Designing an antibody Fv against a LuxR-type regulator

This site offers a binder an awkward mixture: short helices carrying lysine, arginine and small polar side chains, joined by loops with exposed backbone and a few hydrophobic groups. An antibody has to replace the water around those polar groups while also fitting an uneven surface. The target is a LuxR C-terminal-related transcriptional regulator from Actinomycetes, possibly just one domain of it. Every structure here is a computed model, and every gain, loss or tie is an estimate rather than a measurement.

Target sequence: MVIDPRVARAALRHDPPAPAPPPSAEDPQLAVLTPAEREVAVLVAQGLTNREIAARMVLAKGTVKNDVSALLRKIGSGNHTALALALDRLLRAQP

Starting Fv: VH: QVQLVQSGAEVKKPGESVKVSCKASGYTFTNANVHWVRQAPGQGLEWMGWIDLKDGNPQYNEKFKGRVTITADKSTSTAYMELSSLRSEDTAVYYCARTTHADEYWGQGTTVTVSS VL: DIQMTQSPSSLSASVGDRVTITCKASQNVWSELAWYQQKPGKAPKLLISSANYLESGVPSRFSGSGSGTDFTLTISSLQPEDFATYFCQQEDSDPYTFGQGTKVEIK

Co-folded model of the target and the binder:
Amino acid sequence: MVIDPRVARAALRHDPPAPAPPPSAEDPQLAVLTPAEREVAVLVAQGLTNREIAARMVLAKGTVKNDVSALLRKIGSGNHTALALALDRLLRAQP
Amino acid sequence: QVQLVQSGAEVKKPGESVKVSCKASGYTFTNANVHWVRQAPGQGLEWMGWIDLKDGNPQYNEKFKGRVTITADKSTSTAYMELSSLRSEDTAVYYCARTTHADEYWGQGTTVTVSS
Amino acid sequence: DIQMTQSPSSLSASVGDRVTITCKASQNVWSELAWYQQKPGKAPKLLISSANYLESGVPSRFSGSGSGTDFTLTISSLQPEDFATYFCQQEDSDPYTFGQGTKVEIK
Repeated sequence: MVIDPRVARAALRHDPPAPAPPPSAEDPQLAVLTPAEREVAVLVAQGLTNREIAARMVLAKGTVKNDVSALLRKIGSGNHTALALALDRLLRAQP
Repeated sequence: QVQLVQSGAEVKKPGESVKVSCKASGYTFTNANVHWVRQAPGQGLEWMGWIDLKDGNPQYNEKFKGRVTITADKSTSTAYMELSSLRSEDTAVYYCARTTHADEYWGQGTTVTVSS
Repeated sequence: DIQMTQSPSSLSASVGDRVTITCKASQNVWSELAWYQQKPGKAPKLLISSANYLESGVPSRFSGSGSGTDFTLTISSLQPEDFATYFCQQEDSDPYTFGQGTKVEIK
């Protein structure tokens, strides 16, 4: 059985140059975050409101608030503004 | 259009519990939250807590922690709030509010009266 | 808890007036601020989210502004259906506290 060269080439075209995955050596504060919390953290660091994050991730607004509240506790910030600044600093410091 | 229908008015004595229901008509929704907000007569609004329908996990205002239980039943599209150890200052209208990424709907309110 | 203080507690106004209601947070809430309208015997209705985002179906005479700790709801030309009580709510961190309300009455 011979595989069609066009099928093989289509598989190669669906393998775009991927950005390198993040290094495994990460800040301990970021390491305690769940995958969902990490996705929200990136958007918080970009200055998005909970409404904007909810729309982007297609999550209910309260789900986003819950993740932000978890970030506030885990990062140790008192409010959304302090959290955004702290997360921006932490994410920039990643190797 | 989504409608939230709450259970009827309740009259309770101090020390009893009340369980208020909030049924969504006409659809099933997985990425939604249900909040509970109360309003004492002539007073402002007080957030009690919420449940994330995606994973069934509730969060509570610490003021009510230990007395409030928020649950949901996806098969009936109904959320519940149970408040125990009732006091006269728990006399209020209790609202449910269901939120998505784009929309927010409120129930009609449930009057709970706590009197000796 | 974040305290939300509204000013004024009540006001009297005539149809056509410009009405301004303020809300002050005890700490920075970013732009995580909502405004609600409530008529007697009715559930609250969300007017504005994220400090300045006008919700669908809300008349354009309503607007919100501010960030951080100081927020304003403005009704540019008061209509008969706007006589109600207005509440702010911070949505930055739990518990998601409401202001005490501002009652807008017909003069």

H: and L: mark the binder's heavy and light chains, numbered sequentially rather than by an antibody scheme, and residues without a prefix belong to the target. At the start, the heavy chain lies mainly along the stretch from Val58 to Asn66, while the light chain reaches Thr49, Asn50, Lys65 and the region around His80. Each design is built on and compared with the best so far, the incumbent.

The first design is H:D52K, and predicted affinity is lower. H:Asp52, in CDR-H2, hydrogen-bonds to Thr63, whereas the lysine version gives no reliable model of the complex. A short acceptor becomes a long, positively charged donor near a lysine-bearing helix, which plausibly suits this spot poorly.

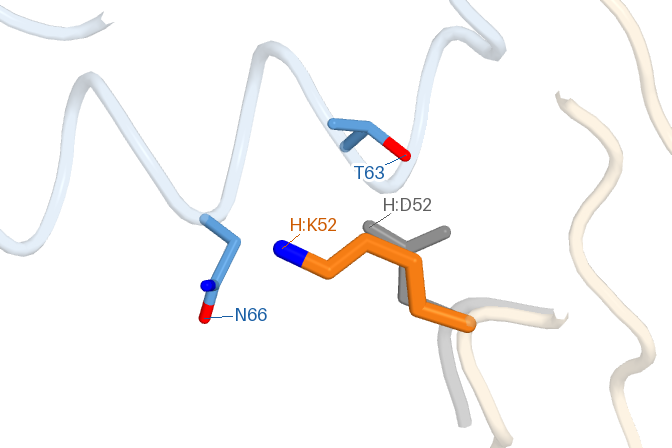
H:D52K near Thr63 and Asn66, with the old side chain in gray, the new one in orange and target residues in blue. Each close-up shows one of several predicted models, with close polar atoms joined by dashes; the text goes by what most predictions agree on, which may be fewer bonds.

With L:S31V + L:E91D, predicted affinity is much higher. In CDR-L1, L:Ser31 only grazes Thr49, but valine packs against it. In CDR-L3, aspartate keeps the salt bridge that L:Glu91 makes with Lys65, and its backbone hydrogen-bonds to Lys65 where the old one bonded to Asn50. The binder shifts, with L:Trp30 leaving Gly47 and gaining Thr49. Better nonpolar packing and a shorter tether to the lysine could both help, but their shares cannot be separated. This becomes the incumbent.

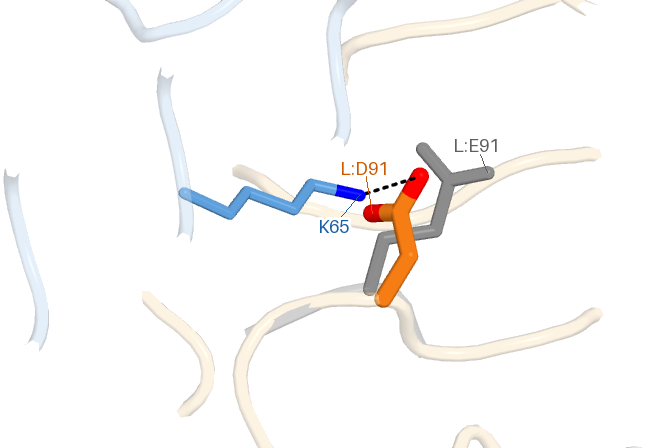
L:E91D beside Lys65, with the old binder superimposed on the new pose.

H:N31V + H:K54R lowers predicted affinity. H:Asn31, in CDR-H1, hydrogen-bonds to the backbone of Val58, which a valine side chain cannot do, and the valine merely brushes Ala60. Lysine and arginine at H:54 both sit at the fringe of Leu59. The likely cost is a hydrogen bond surrendered with no packing in return.

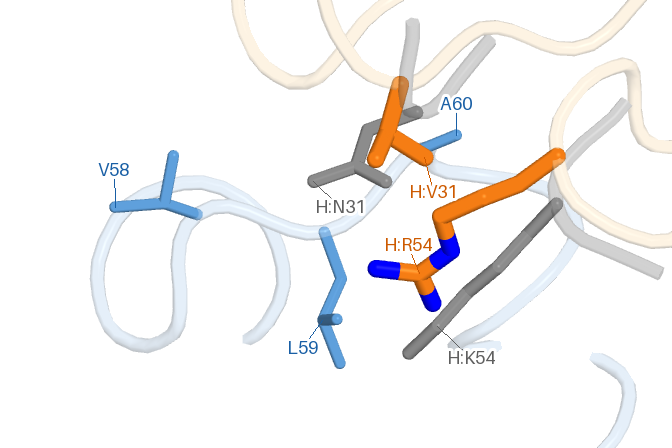
H:N31V + H:K54R, shown with Val58, Leu59 and Ala60.

L:D92N leaves predicted affinity about the same. In the incumbent's pose, neither the acid nor the amide at this CDR-L3 position holds a steady contact with the target, so removing the charge has little to act on. The incumbent stays.

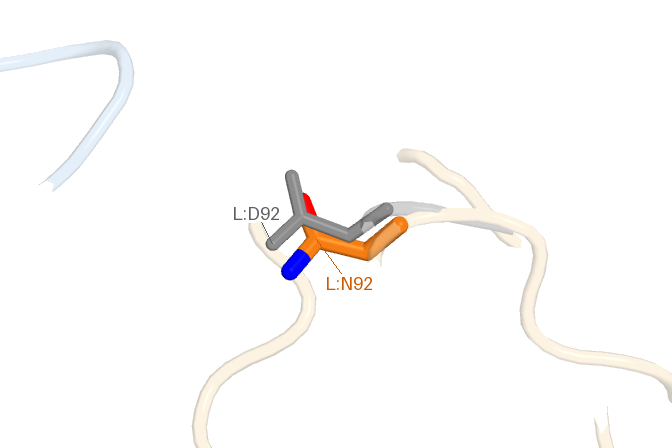
L:D92N, with no target residue near enough to be drawn.

For H:N31V + H:K54R + H:T99D, predicted affinity is lower. In CDR-H3, H:Thr99 hardly reaches Ala60, while aspartate packs against Lys61 and hydrogen-bonds to the Gly62 backbone. H:Thr100 and H:Asp103 also gain backbone bonds to Lys61. However, H:Val31 again loses the Val58 bond, and H:Arg54 stays peripheral. The new contacts apparently do not make up for the rest of the package.

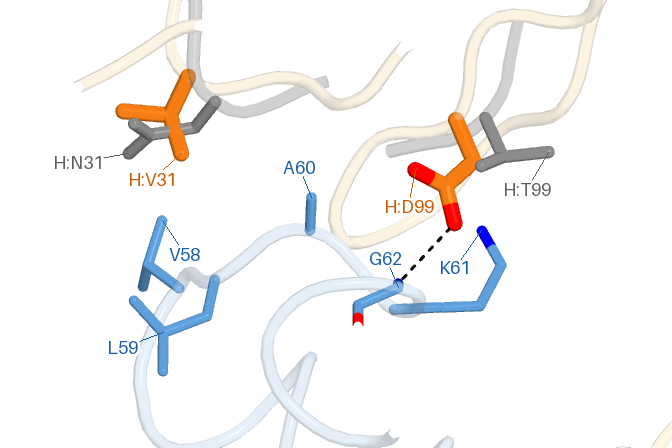
H:T99D + H:N31V beside the target stretch from Val58 to Gly62.

Predicted affinity is also lower with H:N31V + L:D92N. The valine trades the Val58 bond for glancing contact with Val58 and Ala60, and L:Asn92 only skims His80. L:Asn28 picks up a contact with Val2. Since L:D92N alone is neutral, the valine is the probable liability in this setting.

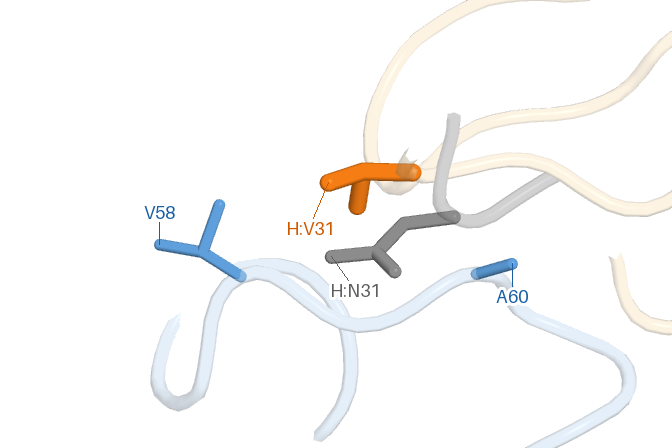
H:N31V near Val58 and Ala60.

H:N31V + H:W50G + L:D92N gives higher predicted affinity. H:Trp50, in CDR-H2, packs on Gly62 and Asn66, while glycine makes no steady contact, and the binder settles into a different pose. H:Val31 still lacks the Val58 bond but now packs on Leu59, and L:Asn92 hydrogen-bonds to the Gly78 backbone and packs on Asn79. H:Asp52 gains packing on Thr63 and H:Thr99 bonds to the Gly62 backbone, although H:Asn33 loses its own bond there.

Only H:W50G distinguishes this design from the previous one, so it tips the balance in this background. My inference is that the bulky ring holds the binder in a position from which the other two replacements cannot reach their partners. All three are carried forward in the new incumbent.

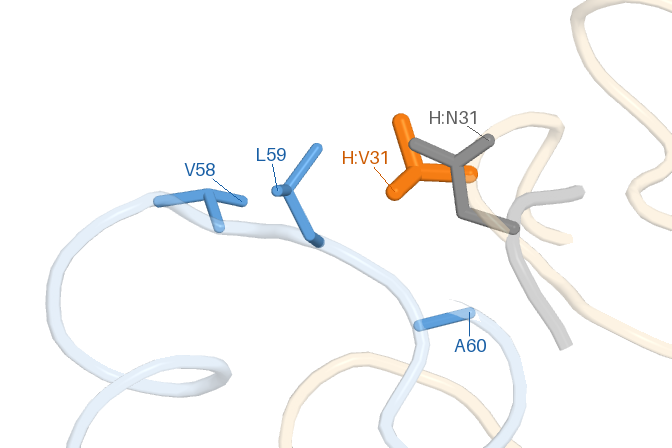
H:N31V with Val58, Leu59 and Ala60.

L:N28Y makes predicted affinity much lower. Both asparagine and tyrosine pack on Asn79 from CDR-L1, so the ring finds no new partner. The pose moves, and the heavy chain loses the H:Asn33 bond to Thr63, the H:Asp52 packing on Thr63 and the H:Gln59 packing on Asn66, while gaining contacts with Gly62, Ala54 and Ala55. Extra bulk at one edge may disturb the fit across the interface, though the contacts do not fully explain so large a drop.

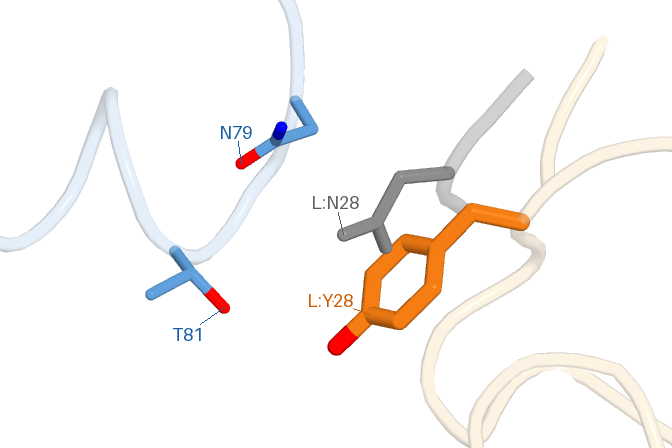
L:N28Y beside Asn79 and Thr81.

With H:D103E + L:Y96W, predicted affinity is far lower. H:Asp103, in CDR-H3, has only marginal contact with Lys61, but L:Tyr96, in CDR-L3, packs on Lys65 and hydrogen-bonds to Asn66 and to the backbone of both. The variant cannot be placed with confidence. Tryptophan is larger and lacks the hydroxyl, making it the more obvious suspect, but neither replacement is tested alone.

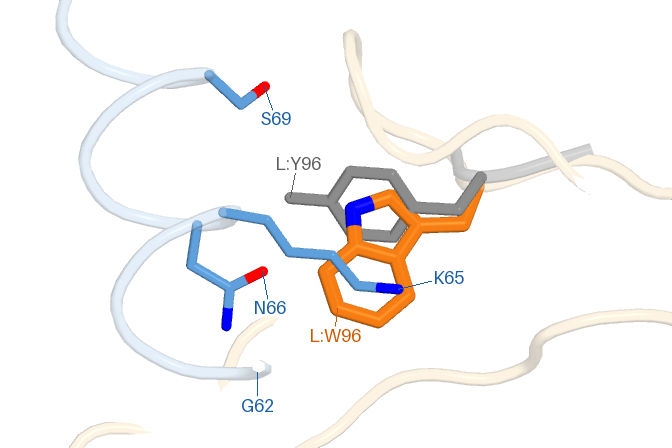
L:Y96W near Gly62, Lys65, Asn66 and Ser69, with the variant superimposed on the earlier pose.

H:D103S + L:S50W likewise gives much lower predicted affinity. L:Ser50, in CDR-L2, packs on Thr49, and no dependable pose emerges after the change. An indole may not fit where a serine already meets the target. Removing the acid near Lys61 could matter too, particularly as this and the previous design both alter H:Asp103.

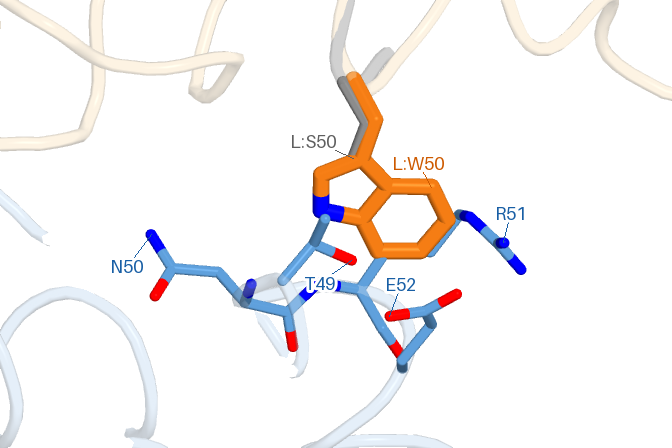
L:S50W near Thr49, Asn50, Arg51 and Glu52, with the variant laid onto the earlier pose.

Predicted affinity is far lower for L:W30Y + L:Y53R. L:Trp30 spreads over Leu48, Thr49 and His80, and L:Tyr53, in CDR-L2, packs on Arg51. The variant has no trustworthy pose, so I can only infer that a smaller ring covers less of that patch and that an arginine facing Arg51 invites repulsion.

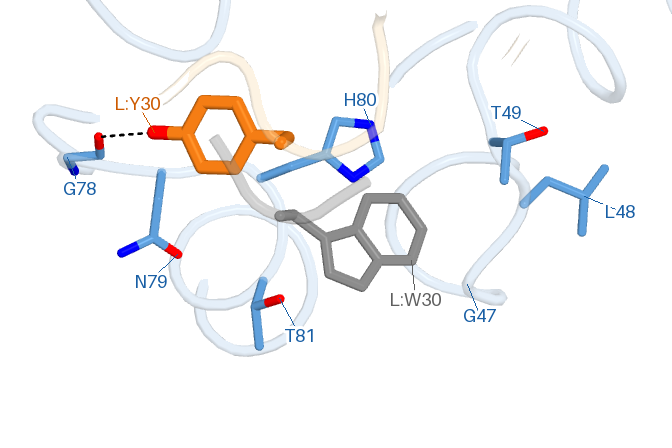
L:W30Y with Gly47 to Thr49 and Gly78 to Thr81.

H:N33D + H:D52A + H:T99E yields much lower predicted affinity. Aspartate at H:33, in CDR-H1, keeps the asparagine's bond to Thr63 and adds bonds to the Gly62 and Thr63 backbone. H:Glu99 keeps the Gly62 bond and packs on Lys61. Against that, H:Ala52 gives up the aspartate's hold on Thr63, and H:Ala102 loses a backbone bond to Lys61. Losing H:Asp52 may be costly, as may bringing two new acids to the same short stretch. A rich set of hydrogen bonds evidently does not guarantee a better prediction.

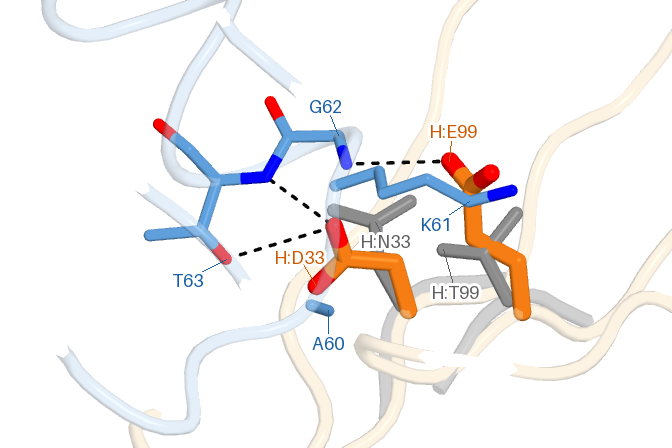
H:N33D + H:T99E beside Ala60 to Thr63, with the old binder superimposed on the new pose.

For H:D52Y + L:E32N, predicted affinity is much lower. H:Asp52 bonds to Thr63, while L:Glu32, in CDR-L1, hydrogen-bonds to both the side chain and backbone of Asn50 and packs on His80. Without them, the modelled placement is uncertain. Each chain loses a carboxylate anchor, and either loss could be responsible.

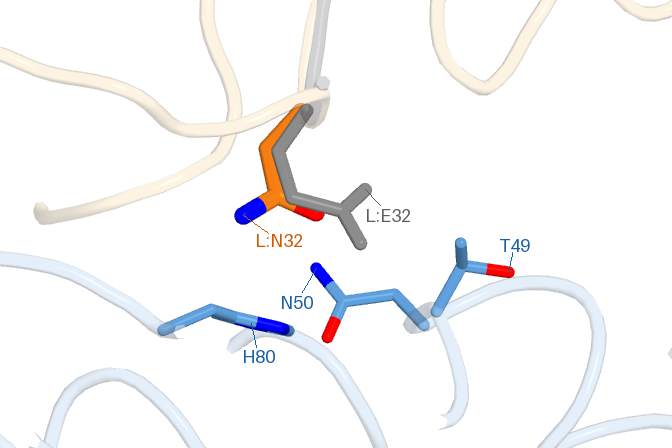
L:E32N near Thr49, Asn50 and His80, with the variant laid onto the earlier pose.

H:T99D on its own gives higher predicted affinity. Threonine bonds to the Gly62 backbone, whereas aspartate bonds to the backbone of both Lys61 and Gly62. H:His101 gains packing on Ala54 and Ala55, although the bonds from H:Asn33 to Thr63 and from H:Ala102 to Lys61 disappear. These target residues begin a helix, where free backbone NH groups typically welcome a carboxylate, so helix capping is a reasonable explanation. The earlier designs with an acid here carry other replacements that may mask the benefit. This is the new incumbent.

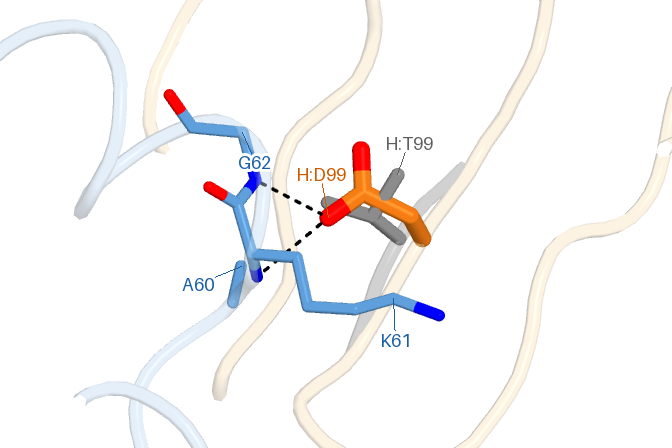
H:T99D with Ala60, Lys61 and Gly62.

With H:F29I + L:W30V + L:E32P, predicted affinity is far lower. H:29, in CDR-H1, goes from grazing Val58 to no steady contact. L:Val30 packs on Leu72 and Gly78, abandoning the tryptophan's patch of Leu48, Thr49 and His80, and L:Pro32 cannot reproduce the glutamate's bonds to Asn50. L:Asp91 also loses a backbone bond to Asn50. New bonds to Thr63 and Arg51 appear elsewhere, but the weakened light-chain grip probably outweighs them.

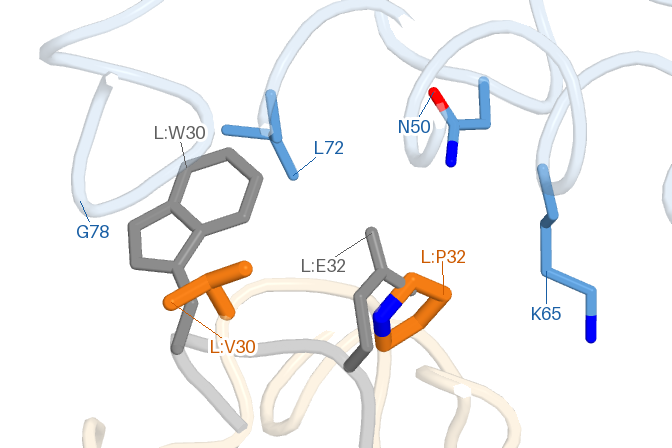
L:W30V + L:E32P with Asn50, Lys65, Leu72 and Gly78, the old binder superimposed on the new pose.

The best design overall is therefore H:N31V + H:W50G + H:T99D + L:S31V + L:E91D + L:D92N. Its modelled interface is confident, and its predicted affinity is much higher than that of the starting Fv.

Final Fv: VH: QVQLVQSGAEVKKPGESVKVSCKASGYTFTVANVHWVRQAPGQGLEWMGGIDLKDGNPQYNEKFKGRVTITADKSTSTAYMELSSLRSEDTAVYYCARDTHADEYWGQGTTVTVSS VL: DIQMTQSPSSLSASVGDRVTITCKASQNVWVELAWYQQKPGKAPKLLISSANYLESGVPSRFSGSGSGTDFTLTISSLQPEDFATYFCQQDNSDPYTFGQGTKVEIK

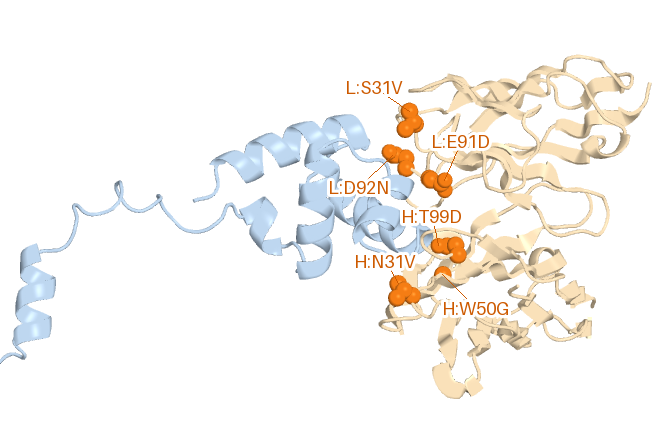
The whole final complex, with the target in pale blue, the binder in pale orange and side chains that differ from the start as orange spheres.

For this target, the predictions favor well-placed acids: H:Asp99 at the Lys61 and Gly62 backbone, H:Asp52 at Thr63, L:Glu32 at Asn50 and L:Asp91 at Lys65. L:Glu55 and L:Asp94 add salt bridges to Lys61 and Arg73, though neither is varied here. The favored design also keeps aromatics at L:Trp30 over Leu48, Thr49 and His80, at L:Tyr53 against Arg51 and at L:Tyr96 along Lys65 and Asn66, with H:His101 on Ala54, Ala55 and Val58. Evidence for keeping the three light-chain rings and L:Glu32 comes only from combined replacements.

The predictions also favor leaving room at H:50, where glycine accompanies a pose that lets H:Val31 reach Leu59 and L:Asn92 reach Gly78. They argue against valine at H:31 while H:Trp50 remains, against replacing H:Asp52 and against tyrosine at L:28. Less certainly, they discourage tryptophan at L:50 or L:96, changes to H:Asp103 and a positive charge facing Arg51.